# Reading mutations in a minibinder against glycine cleavage system H protein 3

The starting design is a helical minibinder of 65 residues that rests its first and third helices, and a loop, against glycine cleavage system H protein 3 from Bacillota.

Target sequence: MARVMMCEFPDDLWYDVELDVWVKRLEDNTVLLGMTDPAQTRAGKILQIRARVGKVVGAGKSVATVESGKWVGPITSPLQGKVLRLNPAVAEDPNVINRSPYEEGWIVQMEPSSQEWPQGNLLPADQAVPLFEQKLREEGLTCLRCIPSDESNPGAV

Starting design: GPISEAEFYKLKGAFFQLITNKEITLEKAEKVFDALMEQGKKLDFDDEELDFMAKILRRKMAELQ

Backbone model:
Amino acid sequence: MARVMMCEFPDDLWYDVELDVWVKRLEDNTVLLGMTDPAQTRAGKILQIRARVGKVVGAGKSVATVESGKWVGPITSPLQGKVLRLNPAVAEDPNVINRSPYEEGWIVQMEPSSQEWPQGNLLPADQAVPLFEQKLREEGLTCLRCIPSDESNPGAV
Amino acid sequence: GPISEAEFYKLKGAFFQLITNKEITLEKAEKVFDALMEQGKKLDFDDEELDFMAKILRRKMAELQ
């Protein structure tokens, strides 16, 4: 587990630094996709999400639309694949993304169109973390965890 | 020509911010909403995805009243 600017980055994940997402390979050759700790911090408390379940998406295309109190935007896939399902825990309580972005808060499971690895701009943690550090320091972002009753970044730009 | 999906999300996010910050009137927001949703219809979104996005924006626009 690497930590920079209070942001956590598990060692066993793949990251797309530009898209601000993580990917975990599963033994059945599917992947989990989620928001990084900086991404969930920047967004604030996630209120709603709709995933494109059943759709084949290209690299750089959205798998879901997310709304927080201060932000609406895409979760973007770093790879081409089919969106198999939305995490039931996220569907029931989207705020789990803020509380546990890397574990309980995974967003979609995908079937990649190719088993070639790594794909696109995905980097292992030891290569991604220094790039995240530079980006976080330039932005001045410090990661936050959602607090149960009122967890949001209070309007900071 | 039609905008890209990435450009669409950028425009939607910027519009959401204008509403949140009360930097747009309801009358102007209605026009921007219509234009934005027309652009979304030209992209690879199904009706349920467009409806979800519209409901988010409409709920937010109600704060301008």

Every structure and outcome here reflects a model's prediction of the interface, not an experiment.

From binder helix 1, Tyr9, Lys12 and Phe16 cover the target stretch from Lys70 to Pro74. From helix 3, Phe52 and Ile56 lie across target strands. Acidic binder residues pair with target Arg50, Arg52 and Lys55, while binder Arg59 meets target Glu67.

Mutations always refer to the binder. Each design is built on and compared with the current lead, which at first is the starting design.

## p.Glu48Gly

Q: Glu48, in helix 3, forms a salt bridge with target Arg50. What happens when glycine removes its side chain?

A: Predicted affinity is about the same, so the current lead stays. The Gly48 backbone hydrogen-bonds to target Arg50, and binder Asp46 supplies a salt bridge to it, which probably compensates.

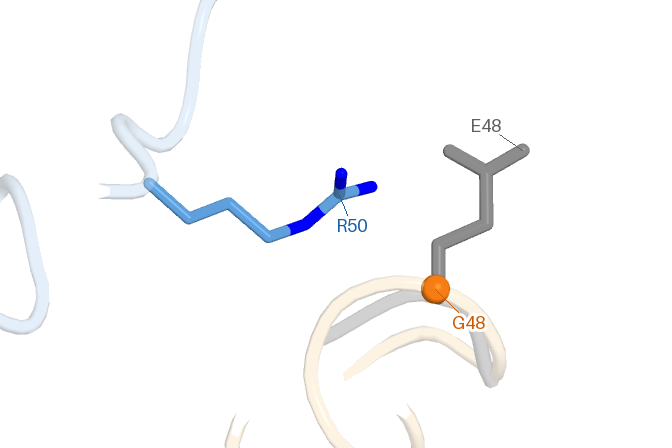
Close-up of p.Glu48Gly with target Arg50, showing the old side chain in gray, the new one in orange and target residues in blue. Here and below, any dashes link polar atoms that lie close in one sampled model; the text goes by what most predictions agree on, which may be fewer bonds.

## p.Phe16Glu

Q: Phe16, in helix 1, lies against target Lys70, Trp71 and Val72. How does glutamate fare there?

A: The mutation is computed to be strongly unfavorable and is dropped. The model cannot place the binder reliably. A charged carboxylate is probably a poor cover for this largely nonpolar patch, despite the nearby lysine.

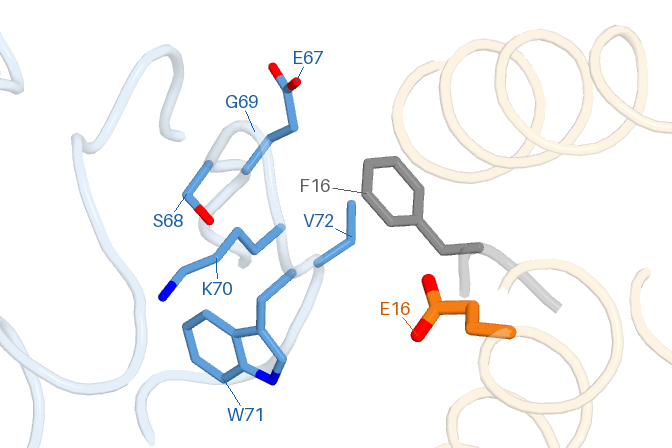
Close-up of p.Phe16Glu with target Glu67 through Val72.

## p.Tyr9Phe/p.Phe45His

Q: Tyr9 hydrogen-bonds to target Ser62 and Thr65 and also rests on target Gly73 and Pro74. Phe45, in the loop, leans on target Arg52. What follows from phenylalanine at 9 and histidine at 45?

A: Predicted affinity is lower, and the pair is set aside. Phe9 keeps most of the packing without the hydrogen bonds, while His45 only grazes target Arg52. This design alone cannot separate the two effects.

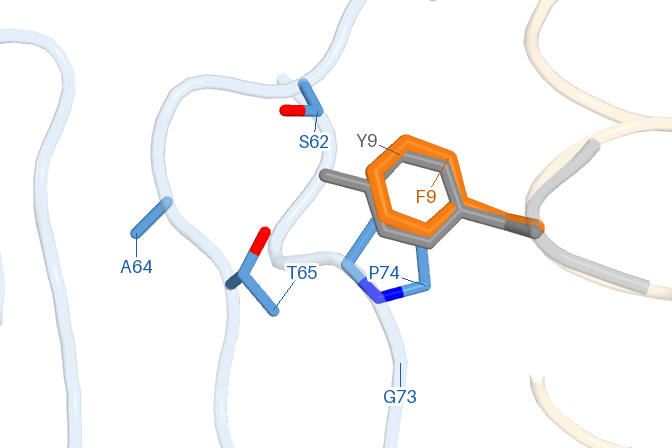
Close-up of p.Tyr9Phe with target Ser62, Ala64, Thr65, Gly73 and Pro74.

## p.Ile56Leu

Q: Ile56, in helix 3, contacts target Glu67 and Val72. What does its isomer leucine do?

A: The design has much lower predicted affinity and is discarded. With no dependable pose, contacts cannot explain why. Moving the side chain's branch point may spoil a close fit.

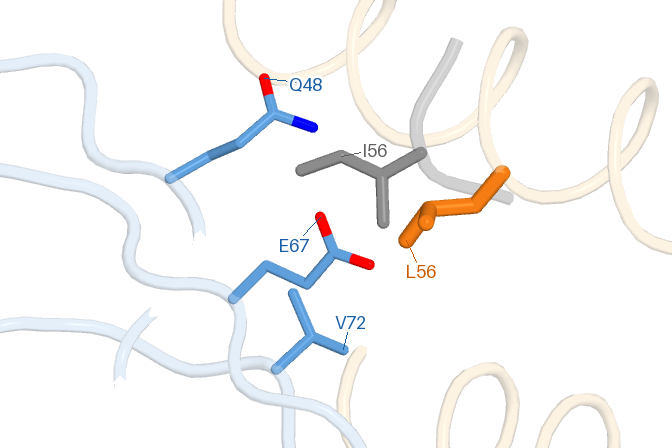
Close-up of p.Ile56Leu laid onto the current lead's pose, with target Gln48, Glu67 and Val72.

## p.Tyr9Ile/p.Phe52His

Q: Tyr9 sits over target Ser62, Thr65, Gly73 and Pro74, and Phe52 spans target Gln48, Ile49, Arg50 and Thr65. What if they become isoleucine and histidine?

A: Together they are computed to be very unfavorable, leaving the current lead in place. The binder's position becomes uncertain. Shrinking both aromatic residues probably removes too much packing, though their shares are unclear.

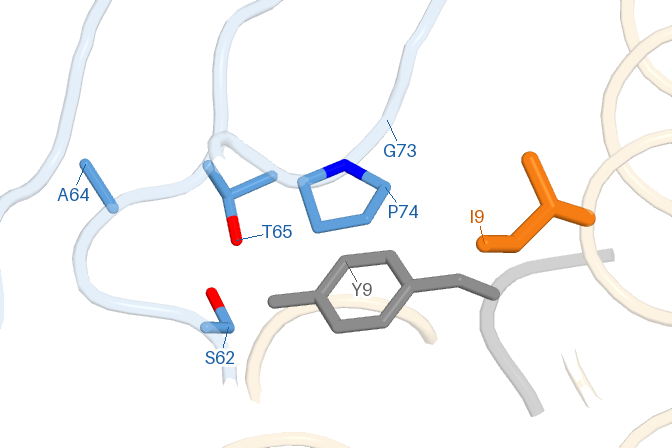
Close-up of p.Tyr9Ile with target Ser62, Ala64, Thr65, Gly73 and Pro74.

## p.Met53Ala

Q: Met53, in helix 3, only brushes target Thr65. What comes of trimming it to alanine?

A: Predicted affinity is lower, so methionine stays. Ala53 makes no lasting target contact, and binder Glu5 and Tyr9 lose hydrogen bonds, although new salt bridges reach target Arg50. Methionine may support the neighboring interface residues.

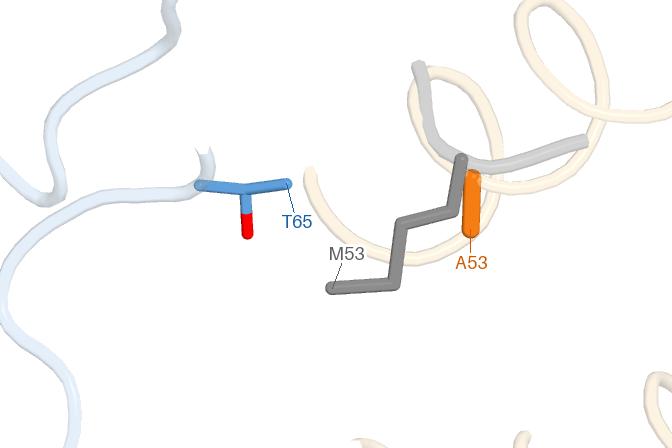
Close-up of p.Met53Ala with target Thr65.

## p.Tyr9Lys/p.Glu48Ala

Q: Tyr9 lays its ring over target Gly73 and Pro74, and Glu48 pairs with target Arg50. How do lysine at 9 and alanine at 48 compare?

A: Far lower predicted affinity rules this pair out. No trustworthy pose emerges. Since position 48 tolerated glycine, the likelier cause is a flexible, charged lysine replacing the ring.

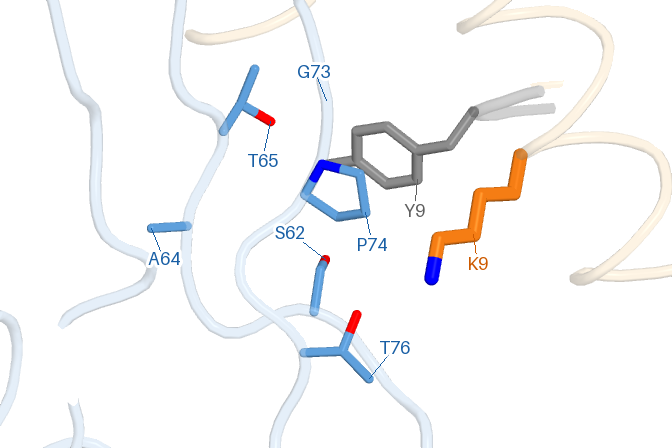
Close-up of p.Tyr9Lys laid onto the current lead's pose, with target Ser62, Ala64, Thr65, Gly73, Pro74 and Thr76.

## p.Glu5Pro/p.Tyr9Asp

Q: Glu5, early in helix 1, forms a salt bridge with target Arg52 and, like Tyr9, hydrogen-bonds to target Ser62. What do proline at 5 and aspartate at 9 bring?

A: The combination is computed to be unfavorable and is not kept. The binder shifts, Pro5 has no stable contact, and Asp9 just skims target Val72, Gly73 and Pro74. Either the lost charge at 5 or the lost ring at 9 could contribute.

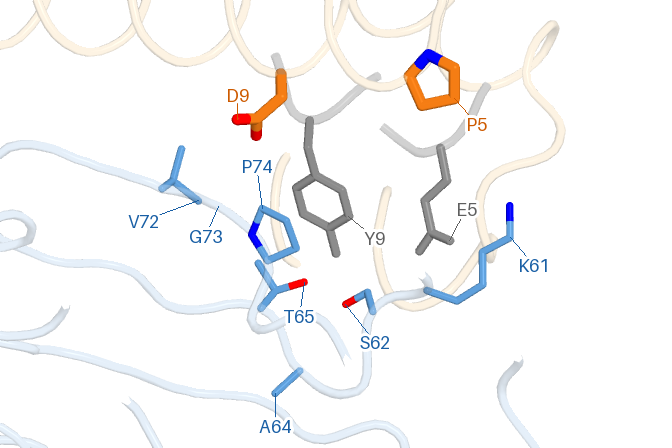
Close-up of p.Glu5Pro/p.Tyr9Asp with target Lys61, Ser62, Ala64, Thr65 and Val72 through Pro74.

## p.Phe52His

Q: Phe52 covers target Gln48, Ile49, Arg50 and Thr65. What is the effect of histidine on its own?

A: Predicted affinity is lower, and the current lead holds. His52 retains only the contact with target Arg50, and binder Tyr9 loses target Thr65. The smaller, more polar ring seems unable to span these strands.

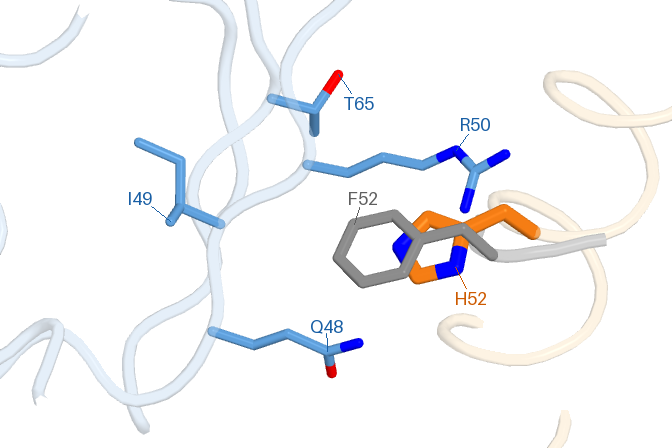
Close-up of p.Phe52His with target Gln48, Ile49, Arg50 and Thr65.

## p.Phe45Gly

Q: Phe45 rests against target Arg52. How does the loop respond to glycine?

A: This mutation is computed to be unfavorable and is left behind. Gly45 makes no persistent contact, and binder Glu5 trades target Arg52 and Ser62 for target Lys61. The ring may hold the arginine where its acidic partners can reach it.

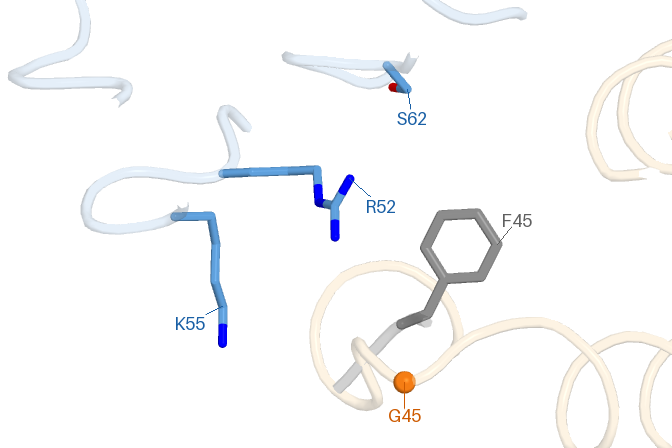
Close-up of p.Phe45Gly with target Arg52, Lys55 and Ser62.

## p.Glu5Met/p.Phe16Met

Q: Glu5 engages target Arg52 and Ser62, while Phe16 covers target Lys70, Trp71 and Val72. What happens with methionine at both?

A: Predicted affinity is much lower, so neither is adopted. The model finds no convincing placement. A salt bridge and a flat aromatic surface are removed together, and either loss could matter.

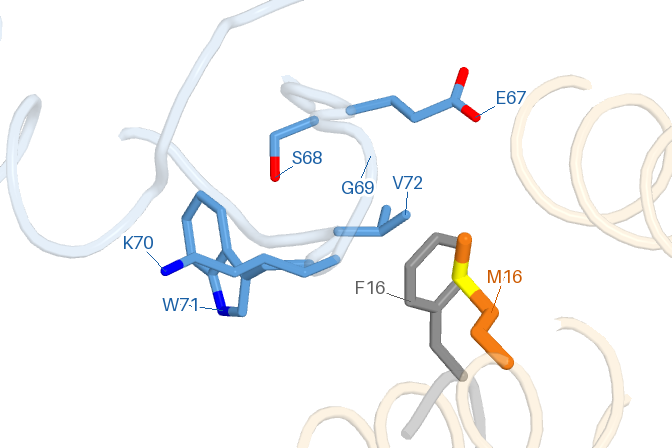
Close-up of p.Phe16Met with target Glu67 through Val72.

## p.Glu5Arg

Q: Glu5 pairs with target Arg52 and hydrogen-bonds to target Ser62. What does reversing its charge do?

A: Arginine is computed to be strongly unfavorable, and glutamate remains. The pose is unreliable, plausibly because a positive side chain is repelled by target Arg52 and Lys61.

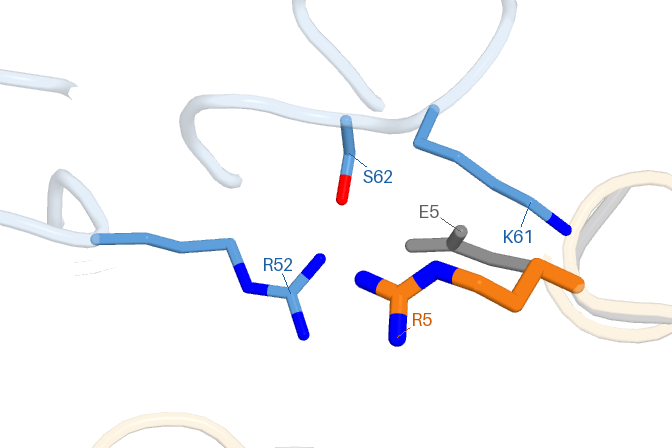
Close-up of p.Glu5Arg laid onto the current lead's pose, with target Arg52, Lys61 and Ser62.

## p.Phe45Met/p.Arg59Phe

Q: Phe45 contacts target Arg52, and Arg59, in helix 3, forms a salt bridge with target Glu67. Where do methionine at 45 and phenylalanine at 59 lead?

A: The design is dropped with far lower predicted affinity. Its placement is unresolved. Phenylalanine cannot pair with a carboxylate, but the ring at 45 is also gone, so neither mutation can be singled out.

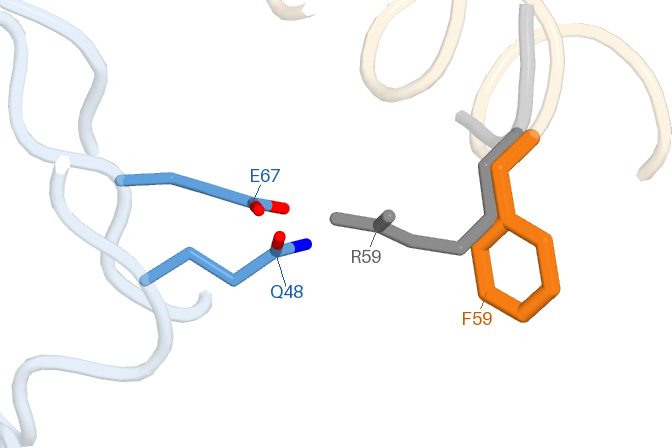
Close-up of p.Arg59Phe laid onto the current lead's pose, with target Gln48 and Glu67.

## p.Glu48Pro/p.Phe52Lys

Q: Glu48 and Phe52 both touch target Arg50, with Phe52 also reaching target Gln48, Ile49 and Thr65. How do proline at 48 and lysine at 52 fare?

A: They are computed to be very unfavorable and go no further. No clear binding mode appears. Lysine would put positive charge beside target Arg50 in place of a ring, and proline may disturb helix 3.

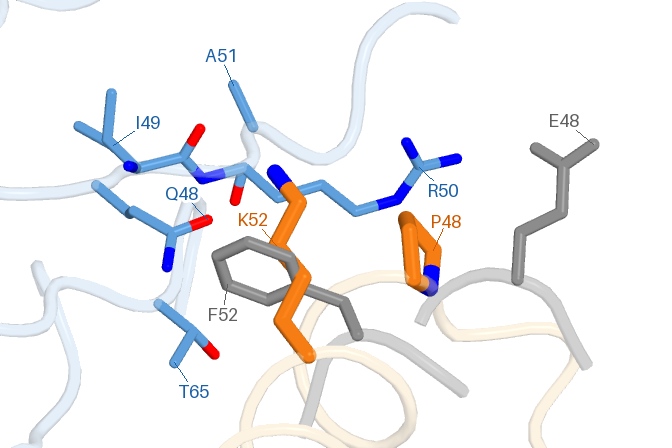
Close-up of p.Glu48Pro/p.Phe52Lys laid onto the current lead's pose, with target Gln48 through Ala51 and Thr65.

## p.Gly13Ala

Q: Gly13, in helix 1, makes only glancing contact with target Val72. What does adding a methyl group do?

A: Predicted affinity is higher, and this design becomes the current lead. Ala13 lightly touches target Trp71 and Val72, while binder Gln17 loses its hydrogen bond to the backbone of target Lys70. These contacts explain little; alanine may stabilize the helix or fill a small gap.

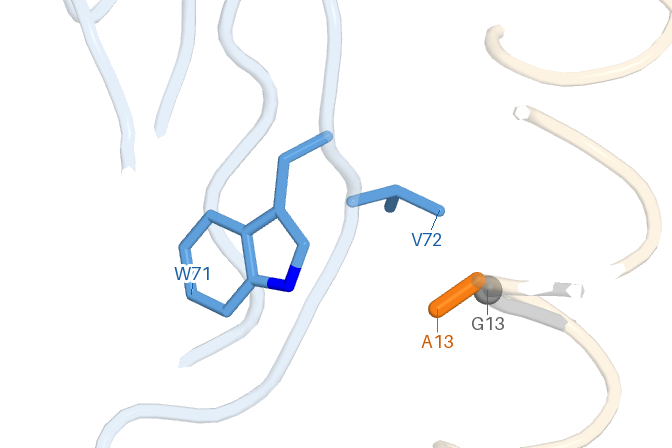
Close-up of p.Gly13Ala with target Trp71 and Val72.

## p.Glu48Gly/p.Glu49Asp

Q: In the current lead, Glu48 pairs with target Arg50, and Glu49 with target Arg52 and Lys55. What follows from glycine at 48 and the shorter aspartate at 49?

A: The pair is computed to be favorable and joins Ala13 in the current lead. Asp49 bridges target Arg50 and Arg52, while the Gly48 backbone and binder Asp46 also engage Arg50. Gly48 alone was neutral in the starting design, which hints that Asp49, or the combination, arranges the charges better.

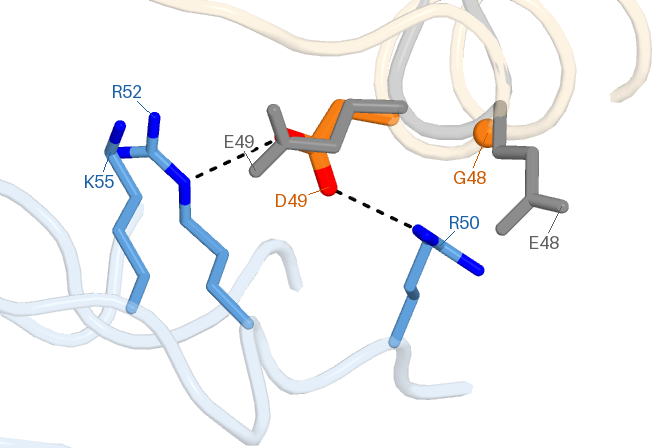
Close-up of p.Glu48Gly/p.Glu49Asp with target Arg50, Arg52 and Lys55.

## p.Tyr9Phe

Q: Tyr9 still hydrogen-bonds to target Ser62 and Thr65. What happens when only its hydroxyl is removed?

A: Predicted affinity is essentially unchanged, and the current lead keeps tyrosine. Phe9 lies against target Ser62, Gly73 and Pro74, so the ring appears to matter more than the hydrogen bonds. This points to His45 in the earlier p.Tyr9Phe/p.Phe45His design, though the background differs.

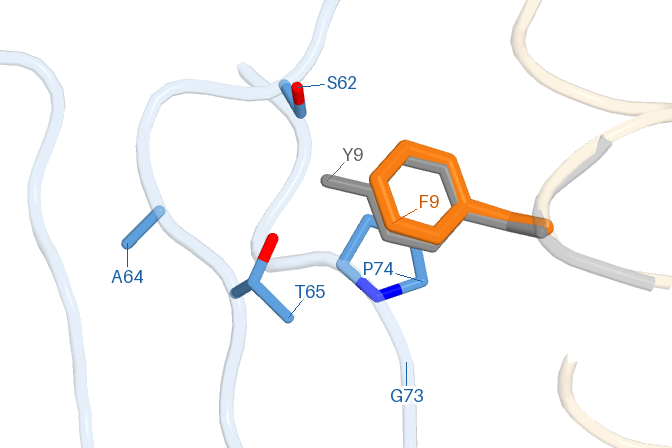
Close-up of p.Tyr9Phe with target Ser62, Ala64, Thr65, Gly73 and Pro74.

## p.Lys60His

Q: Lys60, in helix 3, now only grazes target Glu67 and Gly69. How does histidine compare?

A: The mutation is computed to be roughly neutral and is not carried forward. His60 hydrogen-bonds to target Glu67 and binder Gln17 regains its bond to target Lys70, but binder Phe16 loses contact with Glu67. These shifts may cancel.

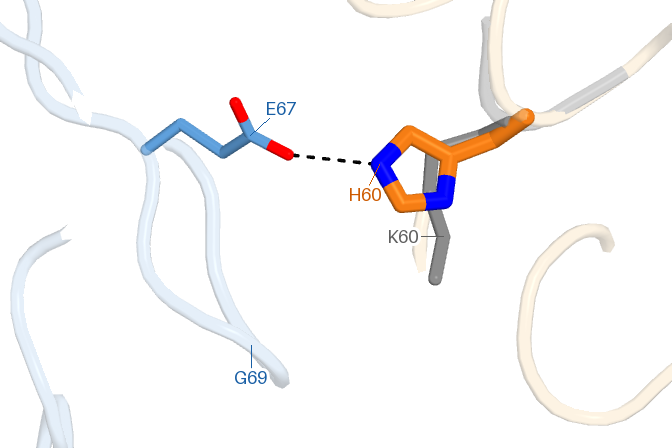
Close-up of p.Lys60His with target Glu67 and Gly69.

## p.Tyr9Phe/p.Lys12Leu

Q: Tyr9 contacts target Ser62, Thr65, Gly73 and Pro74, and Lys12 lies against target Val72. What do phenylalanine at 9 and leucine at 12 do together?

A: Predicted affinity is higher, making this the current lead. Phe9 touches the same residues without hydrogen bonds, and Leu12 rests on target Val72. Because Phe9 alone was neutral in this background, the gain likely comes from leucine, perhaps with help from Phe9. A fully nonpolar side chain should suit valine better than lysine does.

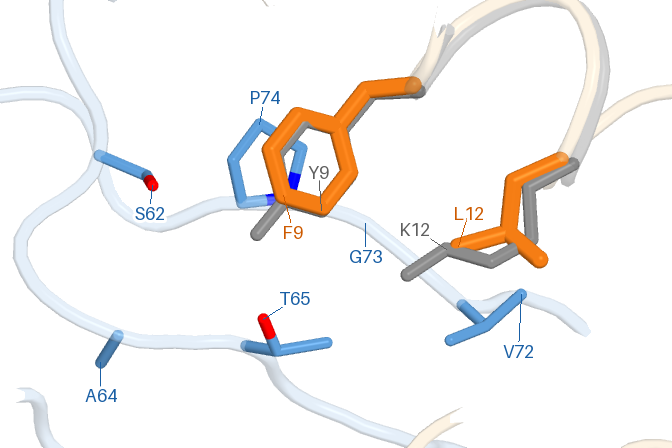
Close-up of p.Tyr9Phe/p.Lys12Leu with target Ser62, Ala64, Thr65 and Val72 through Pro74.

## The resulting design

The best design overall carries p.Tyr9Phe/p.Lys12Leu/p.Gly13Ala/p.Glu48Gly/p.Glu49Asp. Its predicted affinity is much higher than that of the starting design, and its interface is modelled with confidence.

Final sequence: GPISEAEFFKLLAAFFQLITNKEITLEKAEKVFDALMEQGKKLDFDDGDLDFMAKILRRKMAELQ

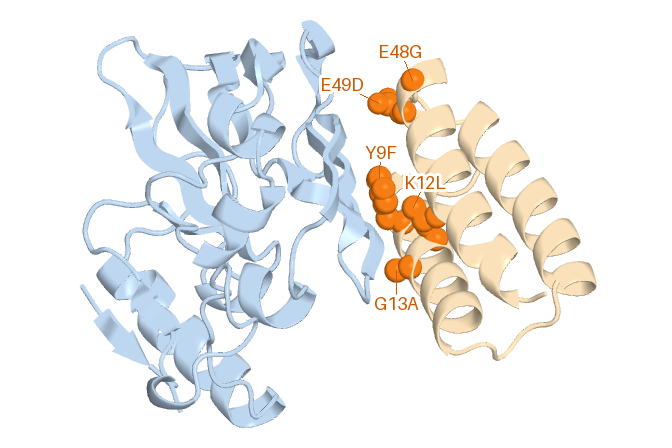
The whole final complex, with the target in pale blue, the binder in pale orange and side chains that differ from the start as orange spheres.

## What this target wants from a binder

The predictions favor a nonpolar face on helix 1 against target Trp71 through Pro74: an aromatic ring at binder position 9, leucine at 12, alanine at 13 and phenylalanine at 16. On helix 3, they favor keeping Phe52, Met53 and Ile56 against the target's strands.

Around target Arg50, Arg52 and Lys55, they favor acidic binder residues, namely Glu5, Asp44, Asp46 and Asp49, with Phe45 resting on Arg52. Binder Arg59 complements target Glu67, although it was never mutated alone. The side chain at binder position 48 and the hydroxyl at 9 appear dispensable, and position 60 accepts lysine or histidine.

The predictions argue against positive charge at binder position 5, against smaller or charged replacements for the interface rings, and against trimming Met53. Even a mutation as conservative as leucine for Ile56 is computed to be costly.